Target, CSON005129 from the biting midge Culicoides sonorensis: MSLKSDSMWPRITSEFKKSDPNHRSLTAIFQFNVKRNGQLRKIITIDCKNLTIKDGAVEDPDAILFIEDDALINCAKREATILQSIKDKKASVTGDLDLFQKLSDKFPKKH

Starting binder, a nanobody numbered sequentially along its chain: EVQLVESGGGVVQPGGSLRLSCVASRIDFSLTIFAWYRQTPGNQRDWLATIGPRGRAKYADSVKGRFTVSRDNAKNTVYLQMNSLRPEDTALYYCRDDIYGYWGQGTLVTVSS

In silico complex, binder last:
Amino acid sequence: MSLKSDSMWPRITSEFKKSDPNHRSLTAIFQFNVKRNGQLRKIITIDCKNLTIKDGAVEDPDAILFIEDDALINCAKREATILQSIKDKKASVTGDLDLFQKLSDKFPKKH
Amino acid sequence: EVQLVESGGGVVQPGGSLRLSCVASRIDFSLTIFAWYRQTPGNQRDWLATIGPRGRAKYADSVKGRFTVSRDNAKNTVYLQMNSLRPEDTALYYCRDDIYGYWGQGTLVTVSS
Repeated sequence: MSLKSDSMWPRITSEFKKSDPNHRSLTAIFQFNVKRNGQLRKIITIDCKNLTIKDGAVEDPDAILFIEDDALINCAKREATILQSIKDKKASVTGDLDLFQKLSDKFPKKH
Repeated sequence: EVQLVESGGGVVQPGGSLRLSCVASRIDFSLTIFAWYRQTPGNQRDWLATIGPRGRAKYADSVKGRFTVSRDNAKNTVYLQMNSLRPEDTALYYCRDDIYGYWGQGTLVTVSS
């Protein structure tokens, strides 16, 4: 089944193509475990070191975001923050939460 | 569905030690990352430590040097060794898997002042 957040990943790929890999300030590996109604629907891993996105989990991510699909797209639209999503019990993080703030800062708001 | 059962909590004096256990079932344990969290009333669950399939450990700054996470794949068990305990460590402690993000029921640690 399609998720509202499915449109995000091609846009992140496009942003990677605009980035200069020799001037990276963020080199972490981020795993996104996307849920709908509490049920896991998709896992996407973003590797900011190698500028890749893949379906599925990886062995050693630097951080994992568990998040409801609607909360994820709202964060991408800047209509919510990851911290507010955690407070609302729609998200949680394994690892250093500040890594996800740094990731968010690298991507401009989408219209 | 994944089942995670924490145990080993209790009441301990400041400076004391406890070892928590988390037994996992219905998951491919040897390939799964596990994490420990804790929660005080009215607050979010705070990440403490992560242990990967090959035993690589990561820690939150607040517990580095005092807590050690480990795993025993033969027993499908993750451990949290907690040393030099402080009253601020009083919390409900949870383990969690990296795929579905299920929580155990938690085990209570009380460090009496």

The target site combines a strand surface, including Asn33, Leu40, Ile43, Ile64, Phe66 and Thr94, with an acidic loop running from Glu59 to Asp62. The nanobody's CDR3 lies against the strands, its CDR1 and CDR2 face the loop, and framework residues reach Thr94 and the helical Ile86. All structures and changes in binding described here come from computation, not experiment. Every replacement is made in the binder, and each variant is compared with the running best, initially the starting design.

What happens when Tyr100 goes to Leu? This CDR3 tyrosine rests on target Leu40, and its backbone hydrogen-bonds to target Lys35.

Result: The replacement is predicted to be deleterious. Leucine still meets Leu40, and binder Thr50 gains contact with target Thr94, but the bond to Lys35 disappears. A broad aromatic ring may suit this spot better.

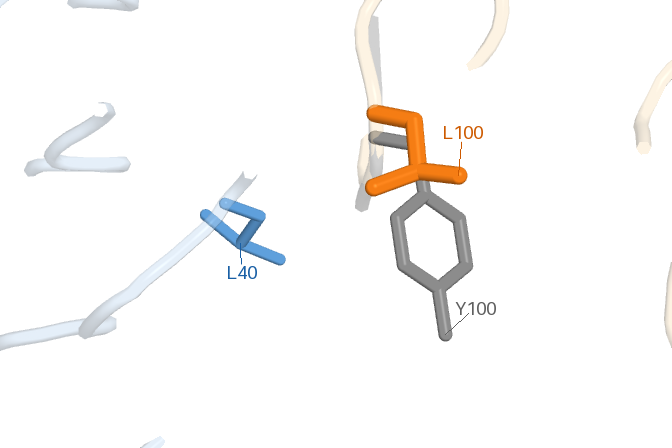
Tyr100 to Leu beside target Leu40, with the old side chain gray, the new one orange and target residues blue. These views use one predicted model apiece and draw its polar contacts as dashes; some don't hold up in repeat predictions, and the text doesn't count them.

What about Arg96 to Tyr with Tyr100 to Trp? In CDR3, Arg96 lies against target Phe66 and hydrogen-bonds to Ser92, close to the like-charged Lys35. Tyr100 covers target Leu40.

Result: The pair is expected to hurt badly, and no reliable binding mode emerges. Arginine's contacts may outweigh the nearby repulsion, though the two replacements cannot be judged separately.

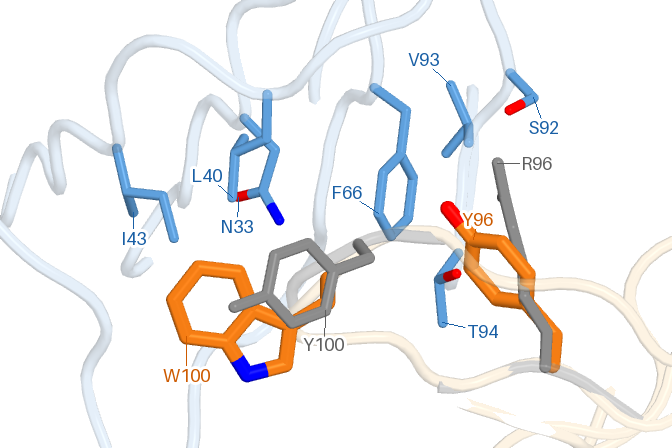
Arg96 to Tyr and Tyr100 to Trp on the earlier pose, near target Leu40, Phe66 and Ser92.

How does Arg54 to Ser with Ile99 to Ser fare? Arg54 in CDR2 forms a salt bridge with target Glu59. Ile99 in CDR3 touches target Ile43 and bonds to Asn33 through its backbone.

Result: This variant is predicted to destabilize the complex greatly, leaving its geometry uncertain. Small, polar serines probably supply neither the charge pairing nor the hydrophobic cover.

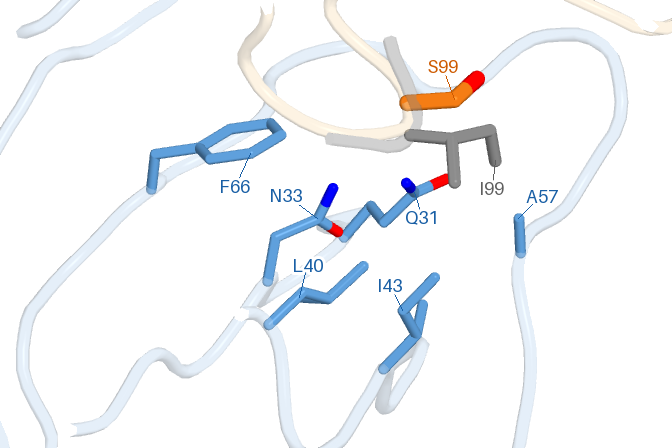
Ile99 to Ser near target Asn33, Leu40 and Ile43.

What follows from Arg54 to Phe with Arg96 to Val? These arginines engage target Glu59, and target Phe66 and Ser92, respectively.

Result: A large reduction in affinity is expected, and the binder cannot be placed with confidence. Neither new side chain can form a salt bridge or hydrogen bond, which may explain the loss.

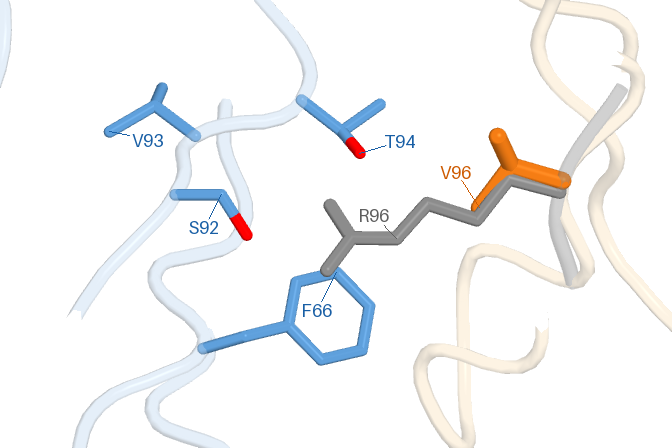
Arg96 to Val on the earlier pose, near target Phe66 and Ser92.

How does the complex respond to Ile33 to Leu with Arg54 to Tyr? Ile33 in CDR1 leans on target Pro61, while Arg54 pairs with target Glu59.

Result: The combination is predicted to be strongly deleterious, with no dependable pose. Removing the positive charge is a plausible cause, but leucine's different branching could also matter.

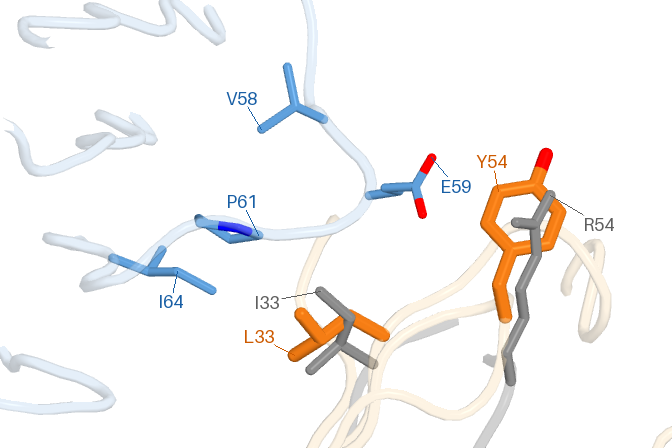
Ile33 to Leu and Arg54 to Tyr near target Glu59 and Pro61.

What does Ala35 to Gln do? This small CDR1 residue only grazes target Thr94.

Result: Glutamine is expected to hurt severely, and the arrangement of the partners becomes unclear. There is probably too little room for a longer, polar side chain.

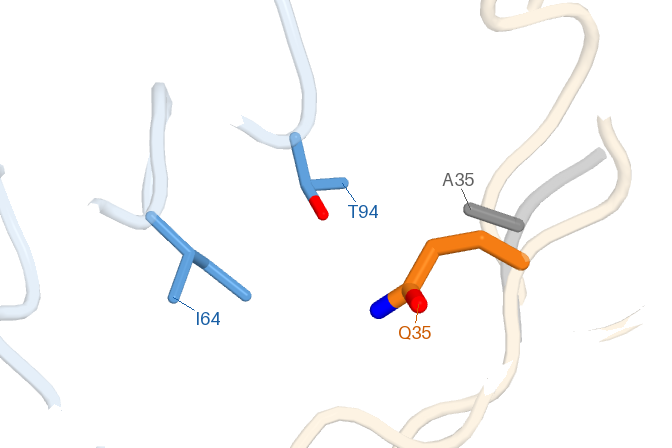
Ala35 to Gln near target Ile64 and Thr94.

What happens with Ile33 to Ala and Ile99 to Tyr? The first isoleucine contacts target Pro61, the second target Ile43 and Asn33.

Result: Together they are predicted to be beneficial, and this variant becomes the running best. Ala33 has no lasting target contact, but Tyr99 keeps the Asn33 bond and spans target Leu40 as well as Ile43. Binder Asp98 loses its own bond to Asn33 and now meets target Ile64 and Thr94. The ring's wider hydrophobic coverage is a likely contributor, though it is not tested alone.

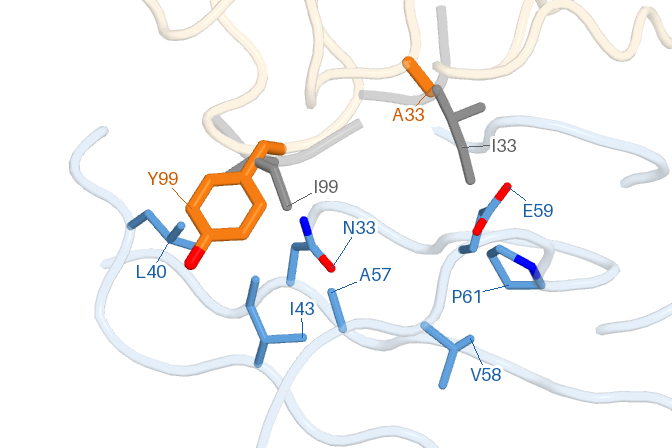
Ile33 to Ala and Ile99 to Tyr with target Leu40, Ile43 and Pro61.

What about Gly101 to Asp? This CDR3 glycine just brushes target Phe66.

Result: Affinity is expected to fall sharply, with no convincing complex. A carboxylate may sit poorly beside the aromatic ring, or the loop may need glycine's flexibility.

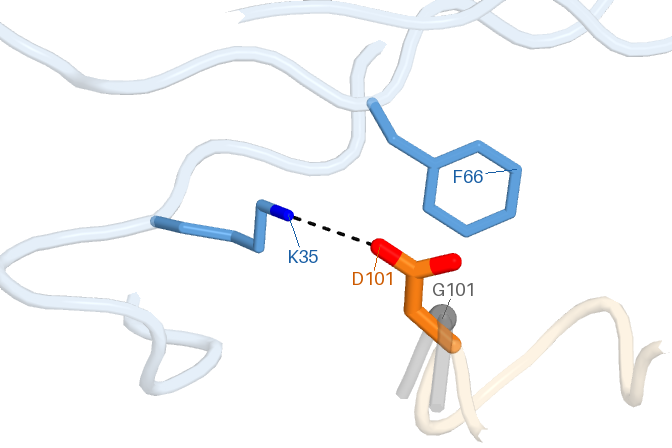
Gly101 to Asp near target Lys35 and Phe66.

How does Asp98 to Glu with Gly101 to Asn fare? Asp98 in CDR3 touches target Ile64 and hydrogen-bonds to Thr94, while Gly101 skims target Phe66.

Result: The pair is predicted to destabilize the complex markedly, and the pose is unresolved. Both variants that replace Gly101 fare poorly, suggesting little room there, but glutamate's share is unknown.

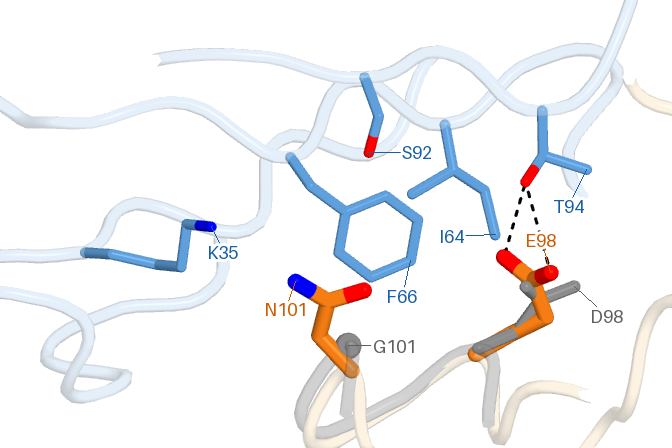
Asp98 to Glu and Gly101 to Asn near target Ile64, Phe66 and Thr94.

What does Asp98 to Gln do? The aspartate sits against target Ile64 and Thr94, bonding to the latter.

Result: This replacement is expected to enhance affinity and joins the running best. Gln98 keeps the Thr94 hydrogen bond, reaches target Phe66 and restores the backbone bond to Asn33, although binder Tyr37 loses contact with target Val93. A longer, uncharged amide probably suits this partly hydrophobic surface better than a carboxylate.

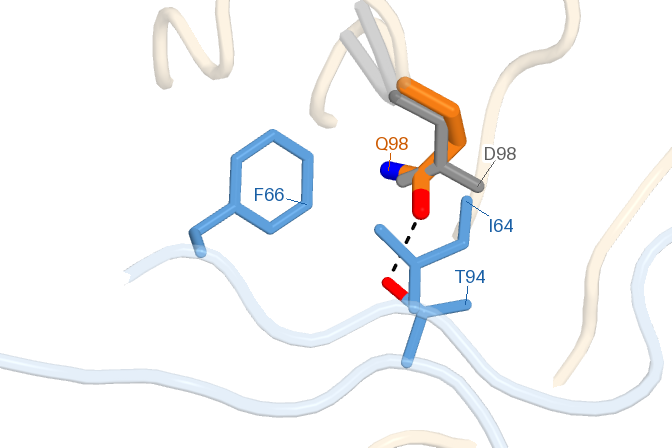
Asp98 to Gln with target Ile64, Phe66 and Thr94.

What follows from Gly52 to Pro with Pro53 to Ile? In CDR2, Gly52 makes no persistent target contact, and Pro53 rests on target Glu59.

Result: The pair is predicted to be neutral and is not kept. Pro52 meets target Asp60, and Ile53 adds a bond between its backbone and that of Glu59. However, binder Arg56 loses a salt bridge it has by now formed with Asp60, and binder Lys58 loses its bond to the backbone of target Pro61. Gains and losses appear to cancel.

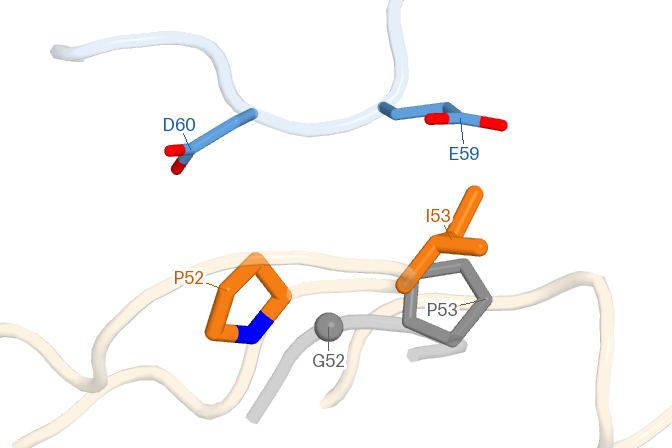
Gly52 to Pro and Pro53 to Ile beside target Glu59 and Asp60.

What about Gly52 to Pro alone? The glycine stands clear of the target's acidic loop.

Result: Little change in affinity is expected, so the running best stands. Proline lightly touches target Glu59 and Asp60, while binder Arg56 again lets go of Asp60. The loop seems to tolerate the rigid residue without profiting from it.

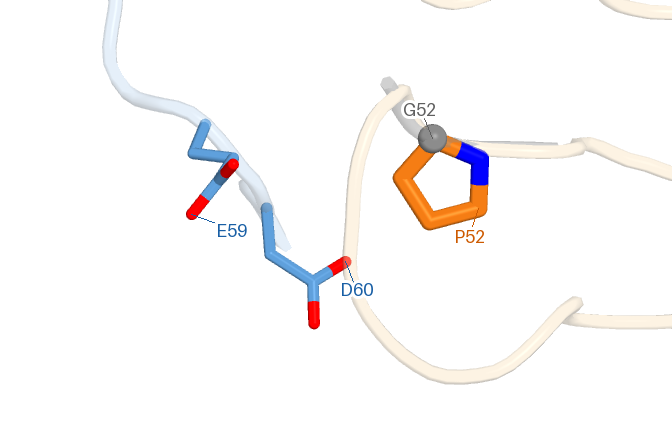
Gly52 to Pro beside target Glu59 and Asp60.

What happens with Ala33 to Ile and Tyr100 to Trp? Ala33 is out of steady contact, and Tyr100 lies on target Leu40.

Result: These replacements are predicted to stabilize the complex, and both are carried forward. Ile33 regains target Pro61, and Trp100 presents a larger ring to Leu40. Either could add hydrophobic burial. The earlier loss with Trp100 may therefore owe more to replacing Arg96.

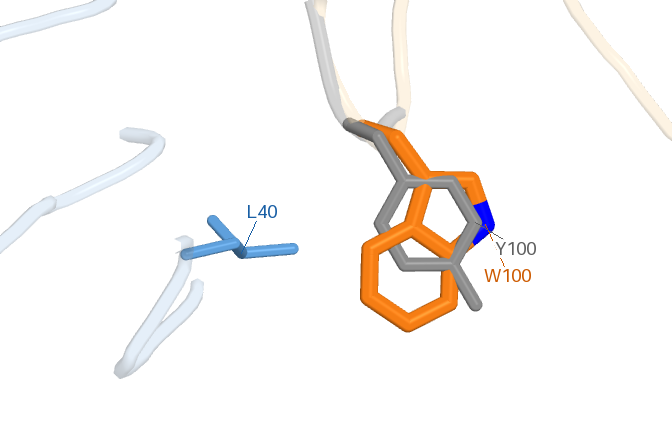
Tyr100 to Trp against target Leu40.

How does Asp97 to Asn fare? This CDR3 aspartate has only marginal contact with target Phe66.

Result: The replacement is expected to hurt greatly, and no trustworthy pose remains. Target contacts do not explain this; the charge may support the binder's own loop structure.

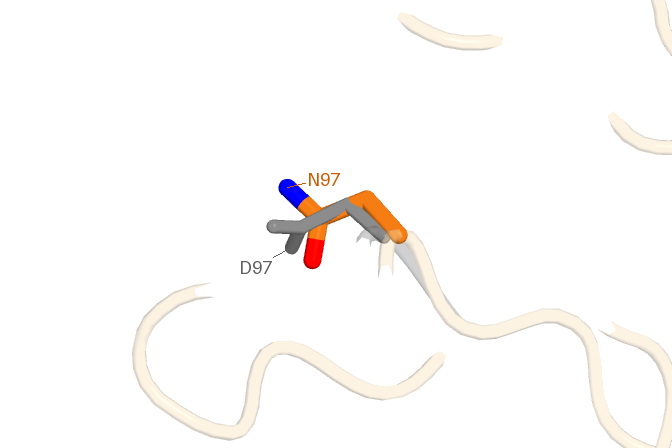
Asp97 to Asn on the earlier pose, with no target residue close enough to be drawn.

What does Tyr99 to Phe do? The tyrosine now lies across target Leu40, Ile43 and Ala57, with its backbone bonded to Asn33.

Result: Removing the hydroxyl is predicted to be highly deleterious. The binder shifts and Phe99 has no stable target contact. Binder Pro53 and Arg54 stop packing against target Glu59, and Gln98 leaves target Phe66. The hydroxyl may help orient the ring, but no identified bond accounts for so large an effect.

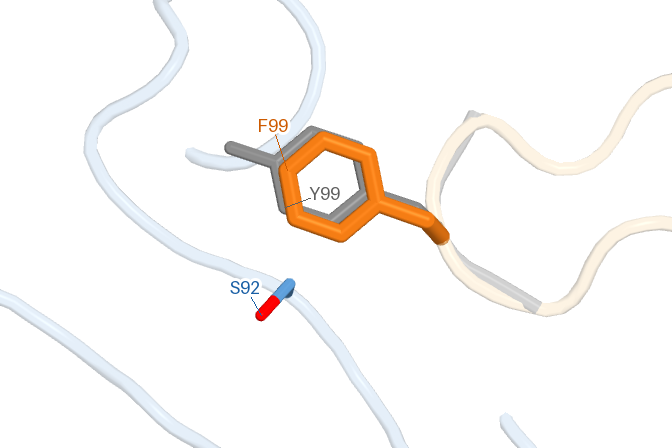
Tyr99 to Phe near target Ser92, with the old binder laid onto the new pose.

What does Gly52 to Pro with Pro53 to Ile do in the current background? As before, Gly52 has no regular partner and Pro53 touches target Glu59.

Result: The predicted effect is neutral, and the pair is set aside. The new contacts with target Asp60 and the Glu59 backbone recur, apparently offset as binder Arg54, Arg56 and Lys58 each lose some hold on the acidic loop.

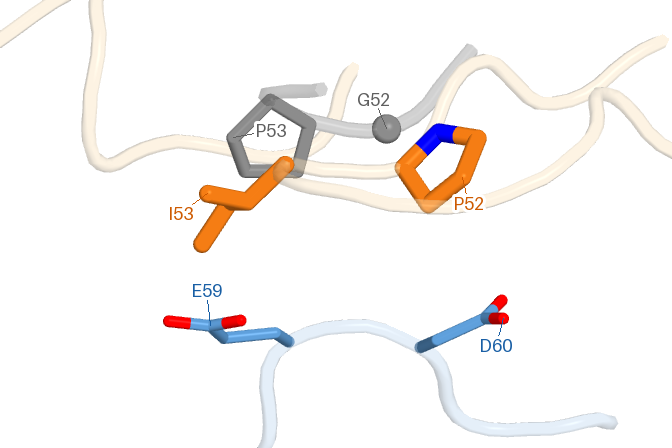
Gly52 to Pro and Pro53 to Ile with target Glu59 and Asp60.

And Gly52 to Pro alone in this background? The glycine still makes no steady contact.

Result: It is expected neither to help nor to hurt, and is not adopted. Pro52 settles against target Asp60, but binder Arg56 loses its salt bridge there, and binder Lys58 its links to target Pro61 and Asp62. Packing seems merely to be traded for polar contacts.

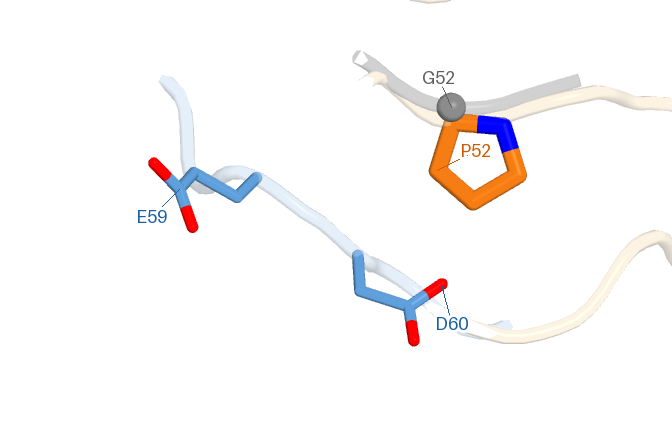
Gly52 to Pro near target Glu59 and Asp60.

What about Arg54 to Ile with Tyr99 to Trp? Arg54 pairs with target Glu59, and Tyr99 covers target Leu40, Ile43 and Ala57.

Result: The variant is expected to reduce affinity steeply, and its placement is uncertain. The salt bridge can no longer form, and tryptophan may be too bulky here; either could be responsible.

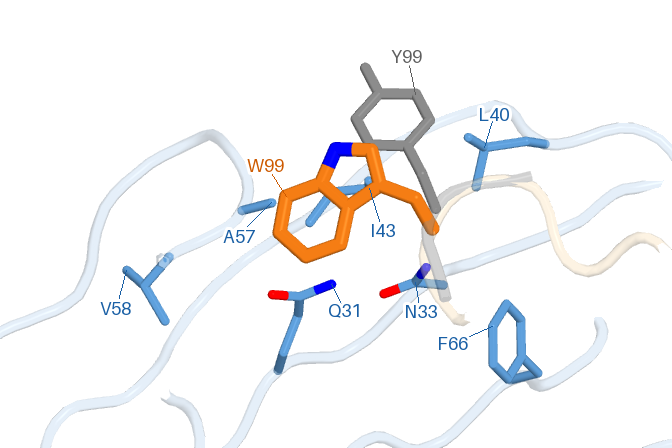
Tyr99 to Trp on the earlier pose, near target Leu40, Ile43 and Ala57.

The best design overall carries Asp98 to Gln, Ile99 to Tyr and Tyr100 to Trp, with Ile33 restored. It has a confidently modelled interface and is predicted to bind far better than the starting nanobody.

Final sequence: EVQLVESGGGVVQPGGSLRLSCVASRIDFSLTIFAWYRQTPGNQRDWLATIGPRGRAKYADSVKGRFTVSRDNAKNTVYLQMNSLRPEDTALYYCRDQYWGYWGQGTLVTVSS

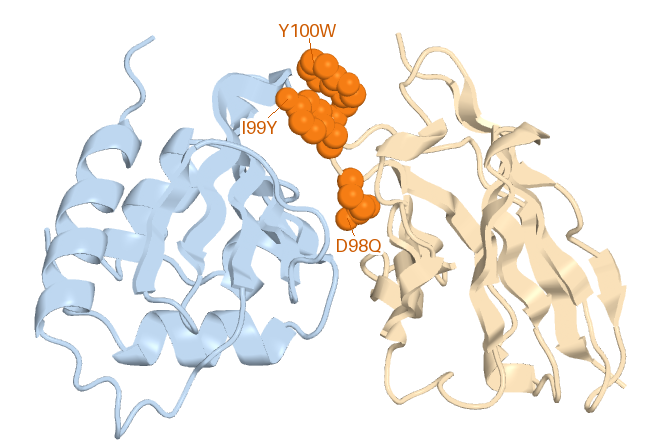
The whole final complex, with the target pale blue, the binder pale orange and side chains that differ from the start as orange spheres.

Against this target, the predictions favor a CDR3 that covers the strand surface: an uncharged Gln98 over target Ile64, Phe66 and Thr94, tyrosine specifically at 99 over Leu40, Ile43 and Ala57, and a large aromatic at 100 on Leu40. Binder Ile33 covers target Pro61, and framework Tyr37, Gln44 and Trp47 support the interface at Thr94 and Ile86.

They also favor positive charge facing the acidic loop, from binder Arg54, Arg56 and Lys58, and keeping Arg96 against target Phe66 and Ser92. Every variant lacking Arg54 or Arg96 fares much worse, although each carries a second replacement. Reshaping binder positions 52 and 53 offers no predicted gain. The changes to avoid are enlarging Ala35 or Gly101, neutralizing Asp97 and removing the hydroxyl of Tyr99.